Tuning a minibinder against a nucleotidyl transferase domain

The target is a polymerase nucleotidyl transferase domain-containing protein from Pseudomonadota, possibly one domain of it: MTAGEIATYLLGSCRSLEQFEAYMFGSALRGIGEDVDILVVGPGGEALLQLKRELRAAGEFLPLHVLYMLPSEERRTDFVARQKCVPLRRLMAAVES

The starting design is an 89-residue minibinder: MSEVEKWVRENEDEILEEAAERSGLPSLPSRKPFKVRILAPEAFGGDIVKVTIVPADGDDELDEIELWLPVDDEELAEAASEPFDVVIA

Modelled complex:
Amino acid sequence: MTAGEIATYLLGSCRSLEQFEAYMFGSALRGIGEDVDILVVGPGGEALLQLKRELRAAGEFLPLHVLYMLPSEERRTDFVARQKCVPLRRLMAAVES
Amino acid sequence: MSEVEKWVRENEDEILEEAAERSGLPSLPSRKPFKVRILAPEAFGGDIVKVTIVPADGDDELDEIELWLPVDDEELAEAASEPFDVVIA
């Protein structure tokens, strides 16, 4: 699956992602076929527990490696910028016909 | 005392506060000892520390709390290049 196909699948199968900022990073963006690195930034608690269940189910069919951050953690680490993360919605939009 | 254990002791309150926020709670249950696992992954440049928190009763399947904190201490980053466990009582 391409990065755009993966993004489309995750956004379609994990409805809880609507409450989060989700990104792909790492070698999967370059088409080098191994783990699919995903960063999820958003609230903790119940919303996160539900998202984790959805992503765990998706991970049965994809080699997902998921990092979860609170917005404060992402701000303090600057992870999105430093790891050149790409929003899943941008990847999905690029899979236009 | 190792550099990792020293760092955990110095930052214990912040670690537990963030863990509670991650869990959606005002505070973690205060009656449980916790095992805190510290790792500074080289893949992320060694200046970001993953802090994993679980009850100290083992490495079972229970949901762990993972936190990410910046680190500007080279001694800590080097000491945490491999996972290191500390118990918070």

The site combines hydrophobic patches with a charged helical surface. The binder's first helix lies against target L48, Y68 and L70, and forms salt bridges with target E73 and R76. Binder W68 rests on the target strand carrying L67 and M69. Further along, binder I48 meets target T77, binder F44 sits among target F25, L67, F79 and Q83, and binder D47 pairs with target R82.

The structures are modelled, and every verdict on binding is a prediction drawn from them, not a measurement. We compare each variant with its parent, the best design so far, and mutation positions always refer to the binder.

We begin with E to N at position 61, which ranks about level with the parent. This loop residue has no steady contact with the target as either an acid or an amide, so its charge appears to matter little. We keep the glutamate.

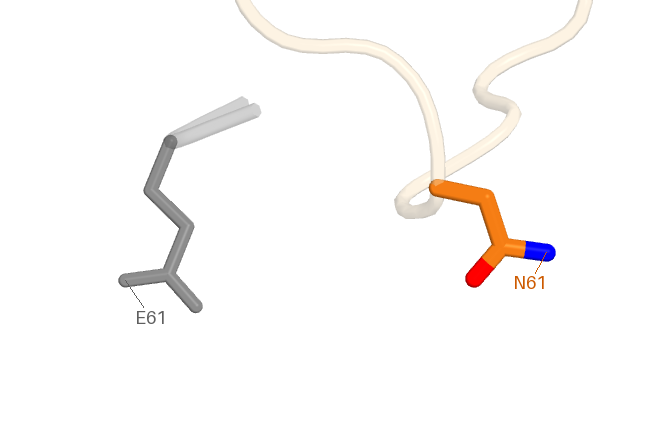
E to N at position 61, with the old binder laid onto the new pose and no target residue near enough to draw; close-ups show old side chains in gray, new ones in orange and target residues in blue. The close-ups each come from a single predicted structure, whose polar contacts are dashed; the text follows the consensus of the predictions, so the two can differ.

I to T at position 48 is expected to give a much weaker binder. The isoleucine, on the second strand, packs against target T77. Threonine keeps the branched shape but is smaller and polar, and the variant has no reliable placement on the target. The lost hydrophobic surface is a likely cause.

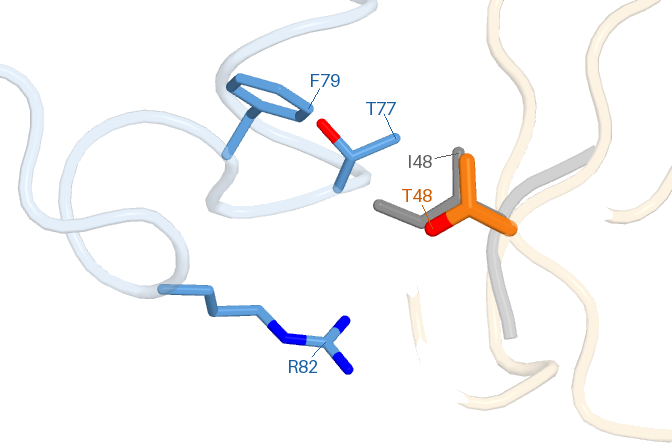
I to T at position 48, laid onto the parent's pose, with target T77, F79 and R82.

With W to F at position 68, predicted binding is essentially unchanged. On the third strand, phenylalanine covers target L67 and M69 as tryptophan does, and the backbone hydrogen bond to target E73 survives. A single aromatic ring seems sufficient, but with nothing gained, the tryptophan stays.

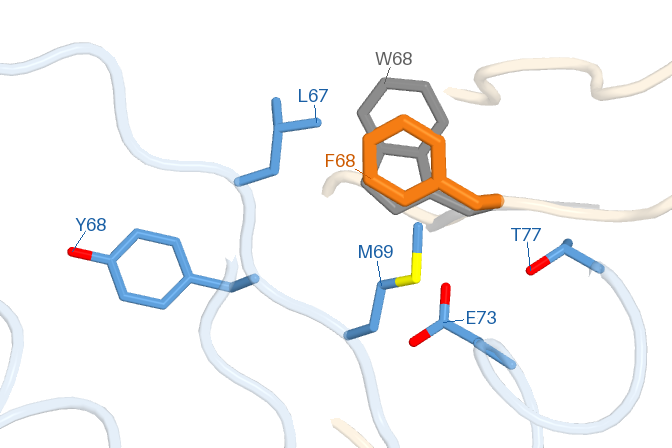
W to F at position 68, with target L67, Y68, M69, E73 and T77.

Back at position 48, I to W underperforms badly in silico. Where isoleucine fits against target T77, the large indole leaves the complex without a dependable model. Taken with the threonine result, this suggests a space that needs a hydrophobic side chain but has limited room for it.

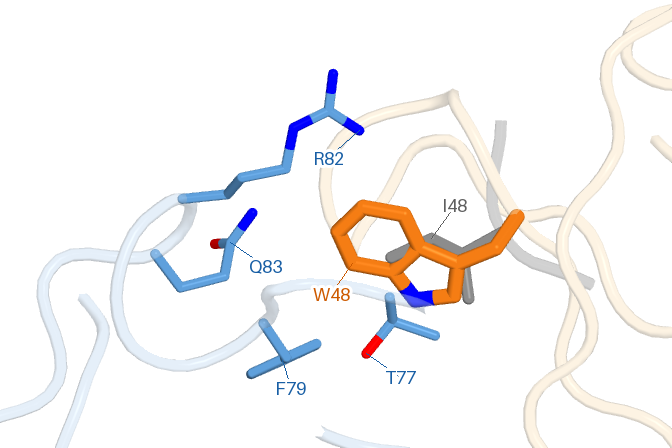
I to W at position 48, with target T77, F79, R82 and Q83.

F to V at position 44 is predicted to diminish binding sharply. The phenylalanine extends from a loop to touch target F25, L67, F79 and Q83, and with valine the binding arrangement becomes uncertain. Valine is still hydrophobic, so what it probably lacks is the reach and flat face of the ring.

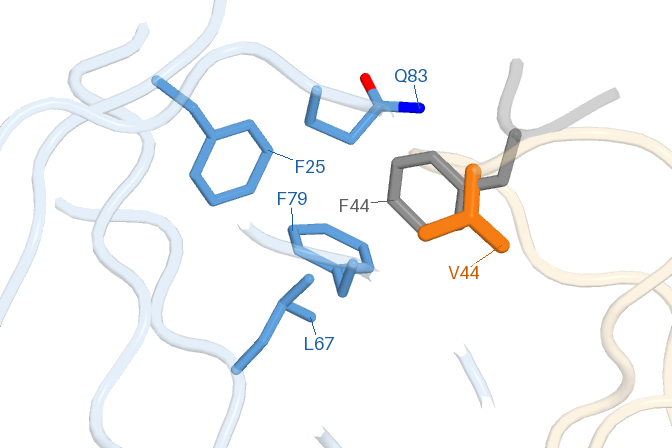
F to V at position 44, with target F25, L67, F79 and Q83.

Next door, A to S at position 43 ranks lower. The alanine only grazes target Q83, yet adding a hydroxyl leaves the docking in doubt. So faint a contact does not explain the loss, though the mutation might disturb the loop that presents binder F44.

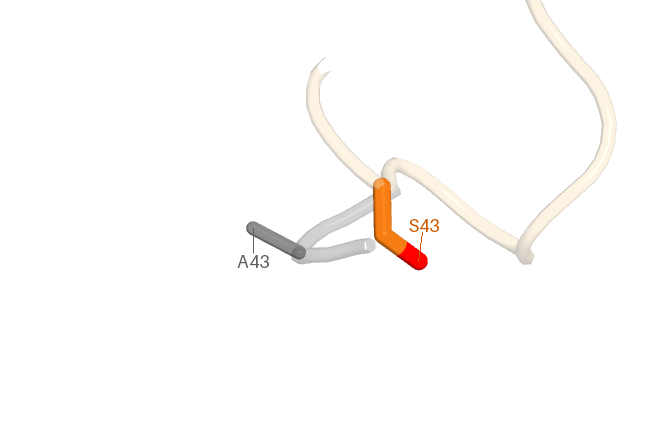
A to S at position 43, with no target residue close enough to draw.

A to N at the same position is expected to hurt. Asparagine is larger than serine, and it too yields no trustworthy model of the complex. Both replacements are polar, so the loop may prefer a small nonpolar residue here, for reasons beyond its light touch on target Q83.

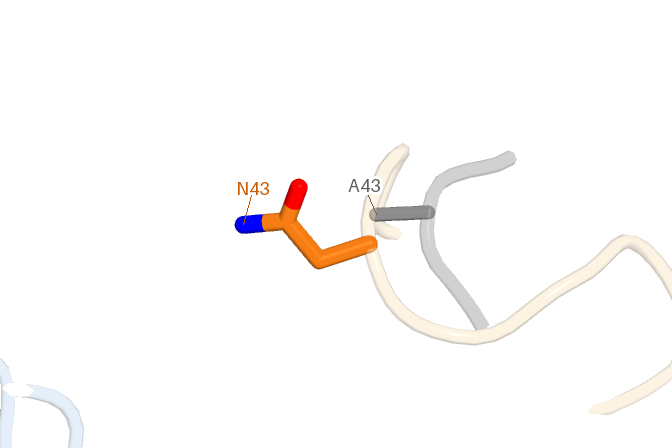
A to N at position 43, with no target residue in drawing range.

E to D at position 14 performs about the same in silico. The glutamate, in the first helix, forms a salt bridge with target R76, while the shorter aspartate keeps the charge but makes no lasting contact. That particular bridge therefore looks dispensable, at least while an acid remains nearby. The parent keeps E14.

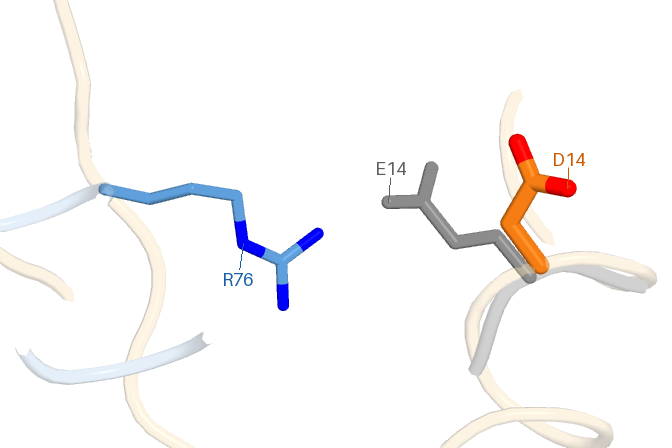
E to D at position 14, with target R76.

L to V at position 69 is expected to make a weaker binder. The leucine only brushes target R76 and T77, and with valine the binder has no well-defined position. Those contacts say little about why. The residue lies between binder W68 and P70, both of which touch the target, so it may help to hold them in place.

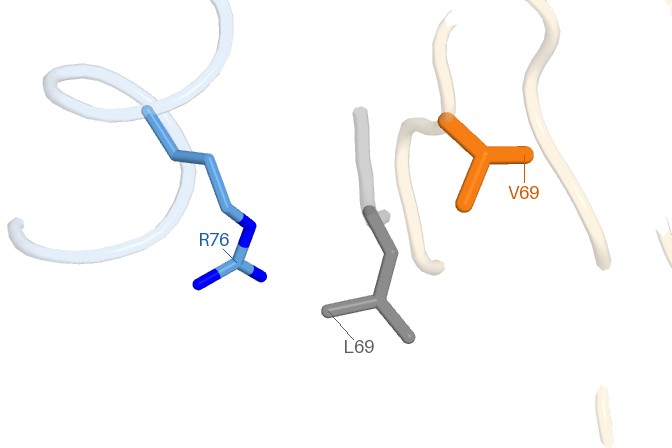
L to V at position 69, with target R76.

E to D at position 66 ranks higher and becomes the new parent. On the third strand, the glutamate makes marginal contact with target Y68 and E73, whereas aspartate keeps only the touch on Y68. One reading is that the shorter side chain draws its negative charge away from target E73 and eases repulsion, although such light contacts are thin evidence.

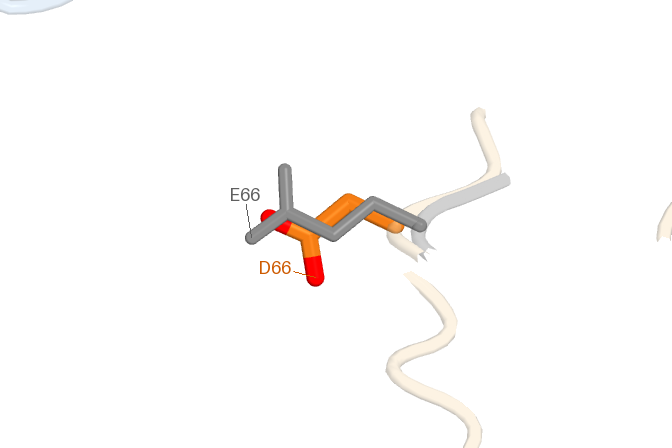
E to D at position 66, with no target residue near enough to show.

On this new parent, F to T at position 44 ranks far lower. The ring that meets target F25, L67, F79 and Q83 is gone, and no convincing complex forms in the model. Threonine and valine are similar in shape but differ in polarity, so their shared outcome points to the missing aromatic bulk.

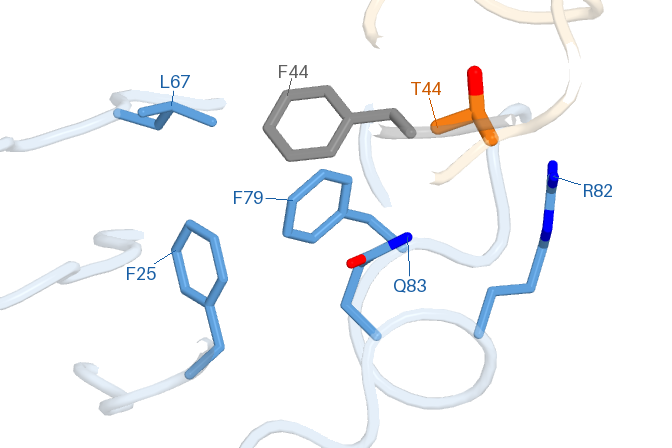
F to T at position 44, laid onto the parent's pose, with target F25, L67, F79, R82 and Q83.

W to N at position 68 is predicted to diminish binding greatly. In this parent, tryptophan packs against target L67 and M69 and forms hydrogen bonds to the backbone of target Y68 and, through its own backbone, to target E73. With asparagine, the pose is unreliable. Since phenylalanine is tolerated, the likely requirement is a broad nonpolar surface, which a small amide cannot supply.

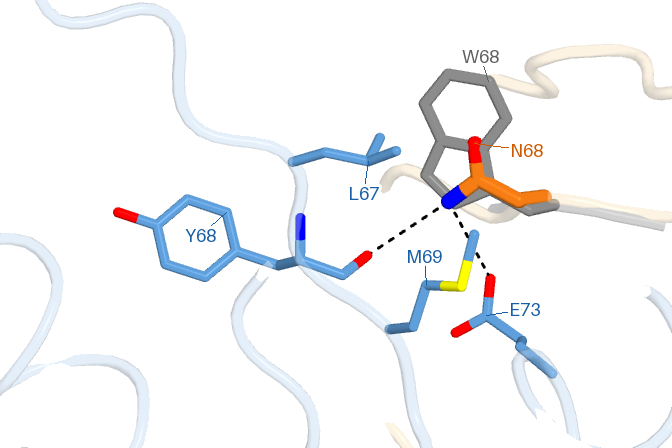
W to N at position 68, with target L67, Y68, M69 and E73.

E to A at position 14 is expected to hurt a great deal. Alanine removes the salt bridge to target R76, and the binder no longer docks convincingly. The bridge alone cannot be the reason, because aspartate loses it at no evident cost in the earlier parent. A negative charge near target R76 may be what counts, even without a steady pairing.

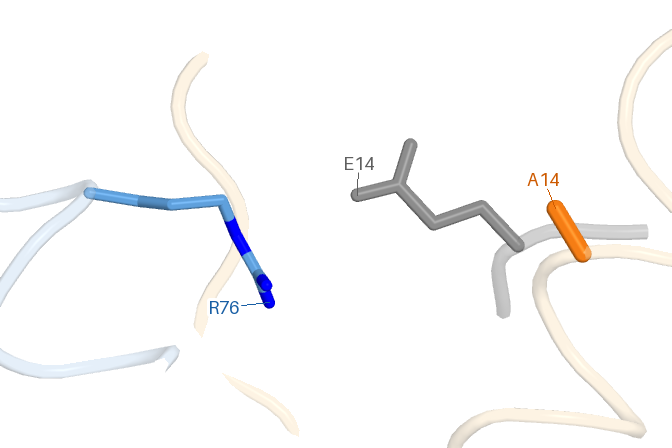
E to A at position 14, with target R76.

R to Q at position 22 underperforms by a wide margin in silico. This arginine in the first helix packs against target L48, donates a hydrogen bond to the backbone of target Y68 and forms a salt bridge with target E73. Its main chain also bonds to that of target G45. Glutamine gives no dependable pose, presumably because it is shorter and has no charge to offer E73.

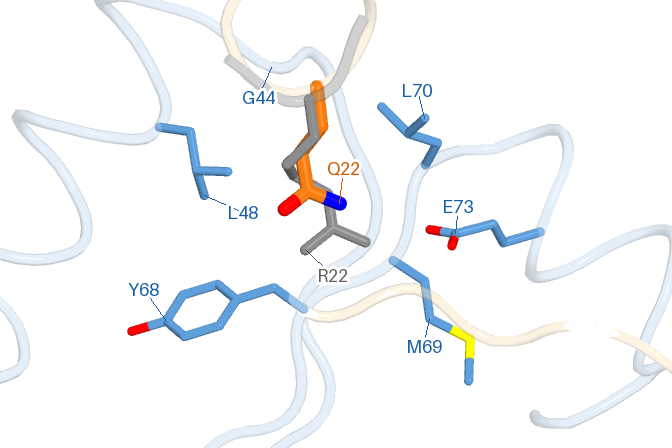
R to Q at position 22, with target G44, L48, Y68, M69, L70 and E73.

R to K at position 22 is expected to give a much stronger binder, and we carry it forward. Lysine retains the bonds to target G45 and Y68, the salt bridge with E73 and the packing on L48, and it also packs against target L70. Set beside glutamine, this suggests that the positive charge is needed, and that a slim chain with a compact tip fits better than arginine's broad guanidinium group.

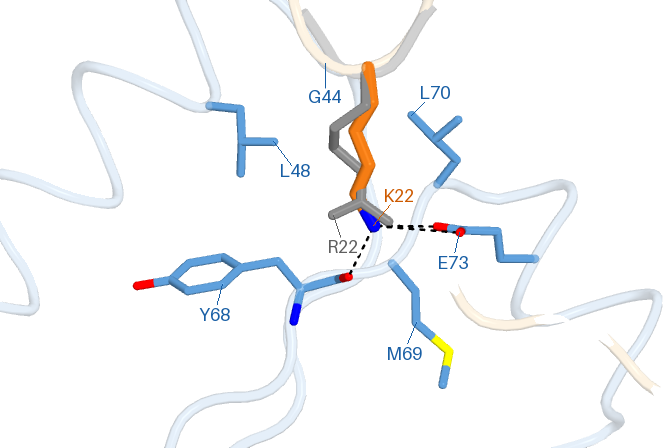
R to K at position 22, with target G44, L48, Y68, M69, L70 and E73.

K to R at position 32 is predicted to boost binding, so it joins the parent. Neither side chain makes a persistent contact with the target from this loop, and both are positive. The contacts leave the gain unexplained.

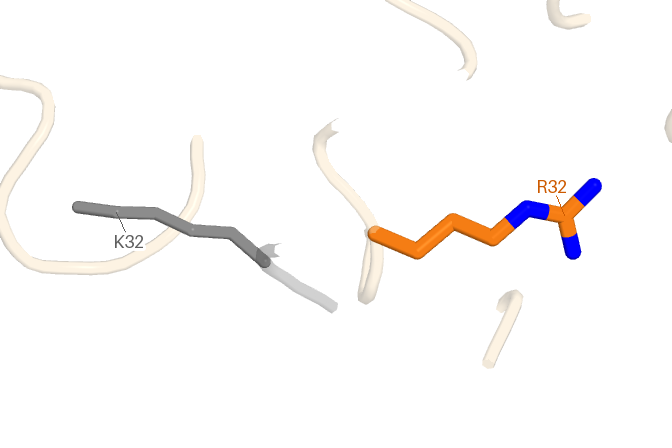
K to R at position 32, with no target residue close enough to appear.

E to L at position 18 outperforms the parent in silico and is kept. The glutamate, in the first helix, forms a salt bridge with target R76 but also presses against the like-charged target E73. Leucine gives up both and lightly touches target L70 and S72. Meanwhile binder K22 gains packing on target Y68, and binder W68 loses its hydrogen bond to that residue's backbone and its packing on target E73. Relief of the repulsion plausibly outweighs the lost bridge, particularly as binder E14 still pairs with R76.

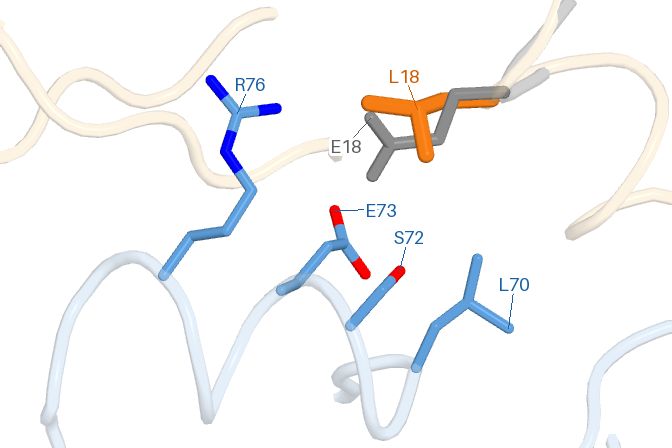
E to L at position 18, with target L70, S72, E73 and R76.

G to A at position 45 ranks far lower. Neither residue has a steady contact with the target, but the effects spread. Binder F44 loses target F25 and binder K22 loses its packing on target Y68, while binder D47 gains packing on target R82. Glycine allows backbone angles that alanine disfavors, so the added methyl may reshape the loop and unseat the neighboring phenylalanine.

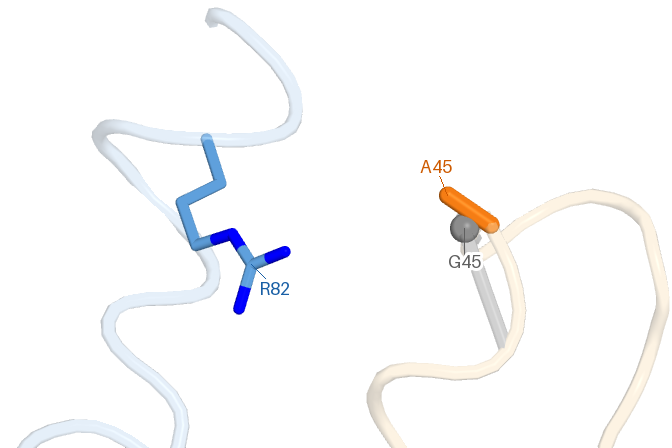
G to A at position 45, with target R82.

The best design overall carries E to D at position 66, R to K at position 22, K to R at position 32 and E to L at position 18. It ranks far above the starting design, and its interface is modelled with confidence. In that model, binder D63 also forms a salt bridge with target R56 and binder I48 also reaches target F79, though neither contact can be credited to one mutation.

Its sequence is: MSEVEKWVRENEDEILELAAEKSGLPSLPSRRPFKVRILAPEAFGGDIVKVTIVPADGDDELDEIDLWLPVDDEELAEAASEPFDVVIA

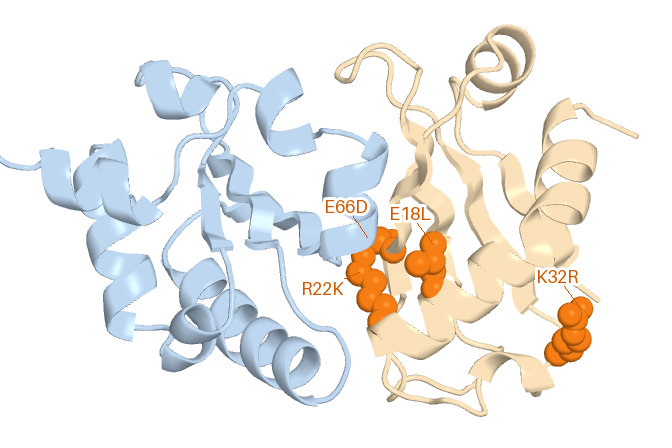
The final complex, with the target in pale blue, the binder in pale orange and the side chains that differ from the start as orange spheres.

So what does this target want from a binder? The predictions favor an aromatic ring at position 44 for the patch around target F25, L67 and F79, and tryptophan or phenylalanine at position 68 to cover target L67 and M69. Small side chains fare poorly at both. Against target T77 they favor isoleucine at position 48, over both a smaller polar residue and a bulky ring.

For charge, they favor lysine at position 22, paired with target E73, and an acid at position 14, near target R76. They disfavor neutral replacements at those positions, and also acids that crowd target E73: leucine is preferred at position 18 and, perhaps for the same reason, aspartate at position 66.

Residues that hardly meet the target deserve care too. The predictions favor arginine at position 32 for no visible reason, and they favor keeping binder A43, G45 and L69, which may support the side chains that carry the interface.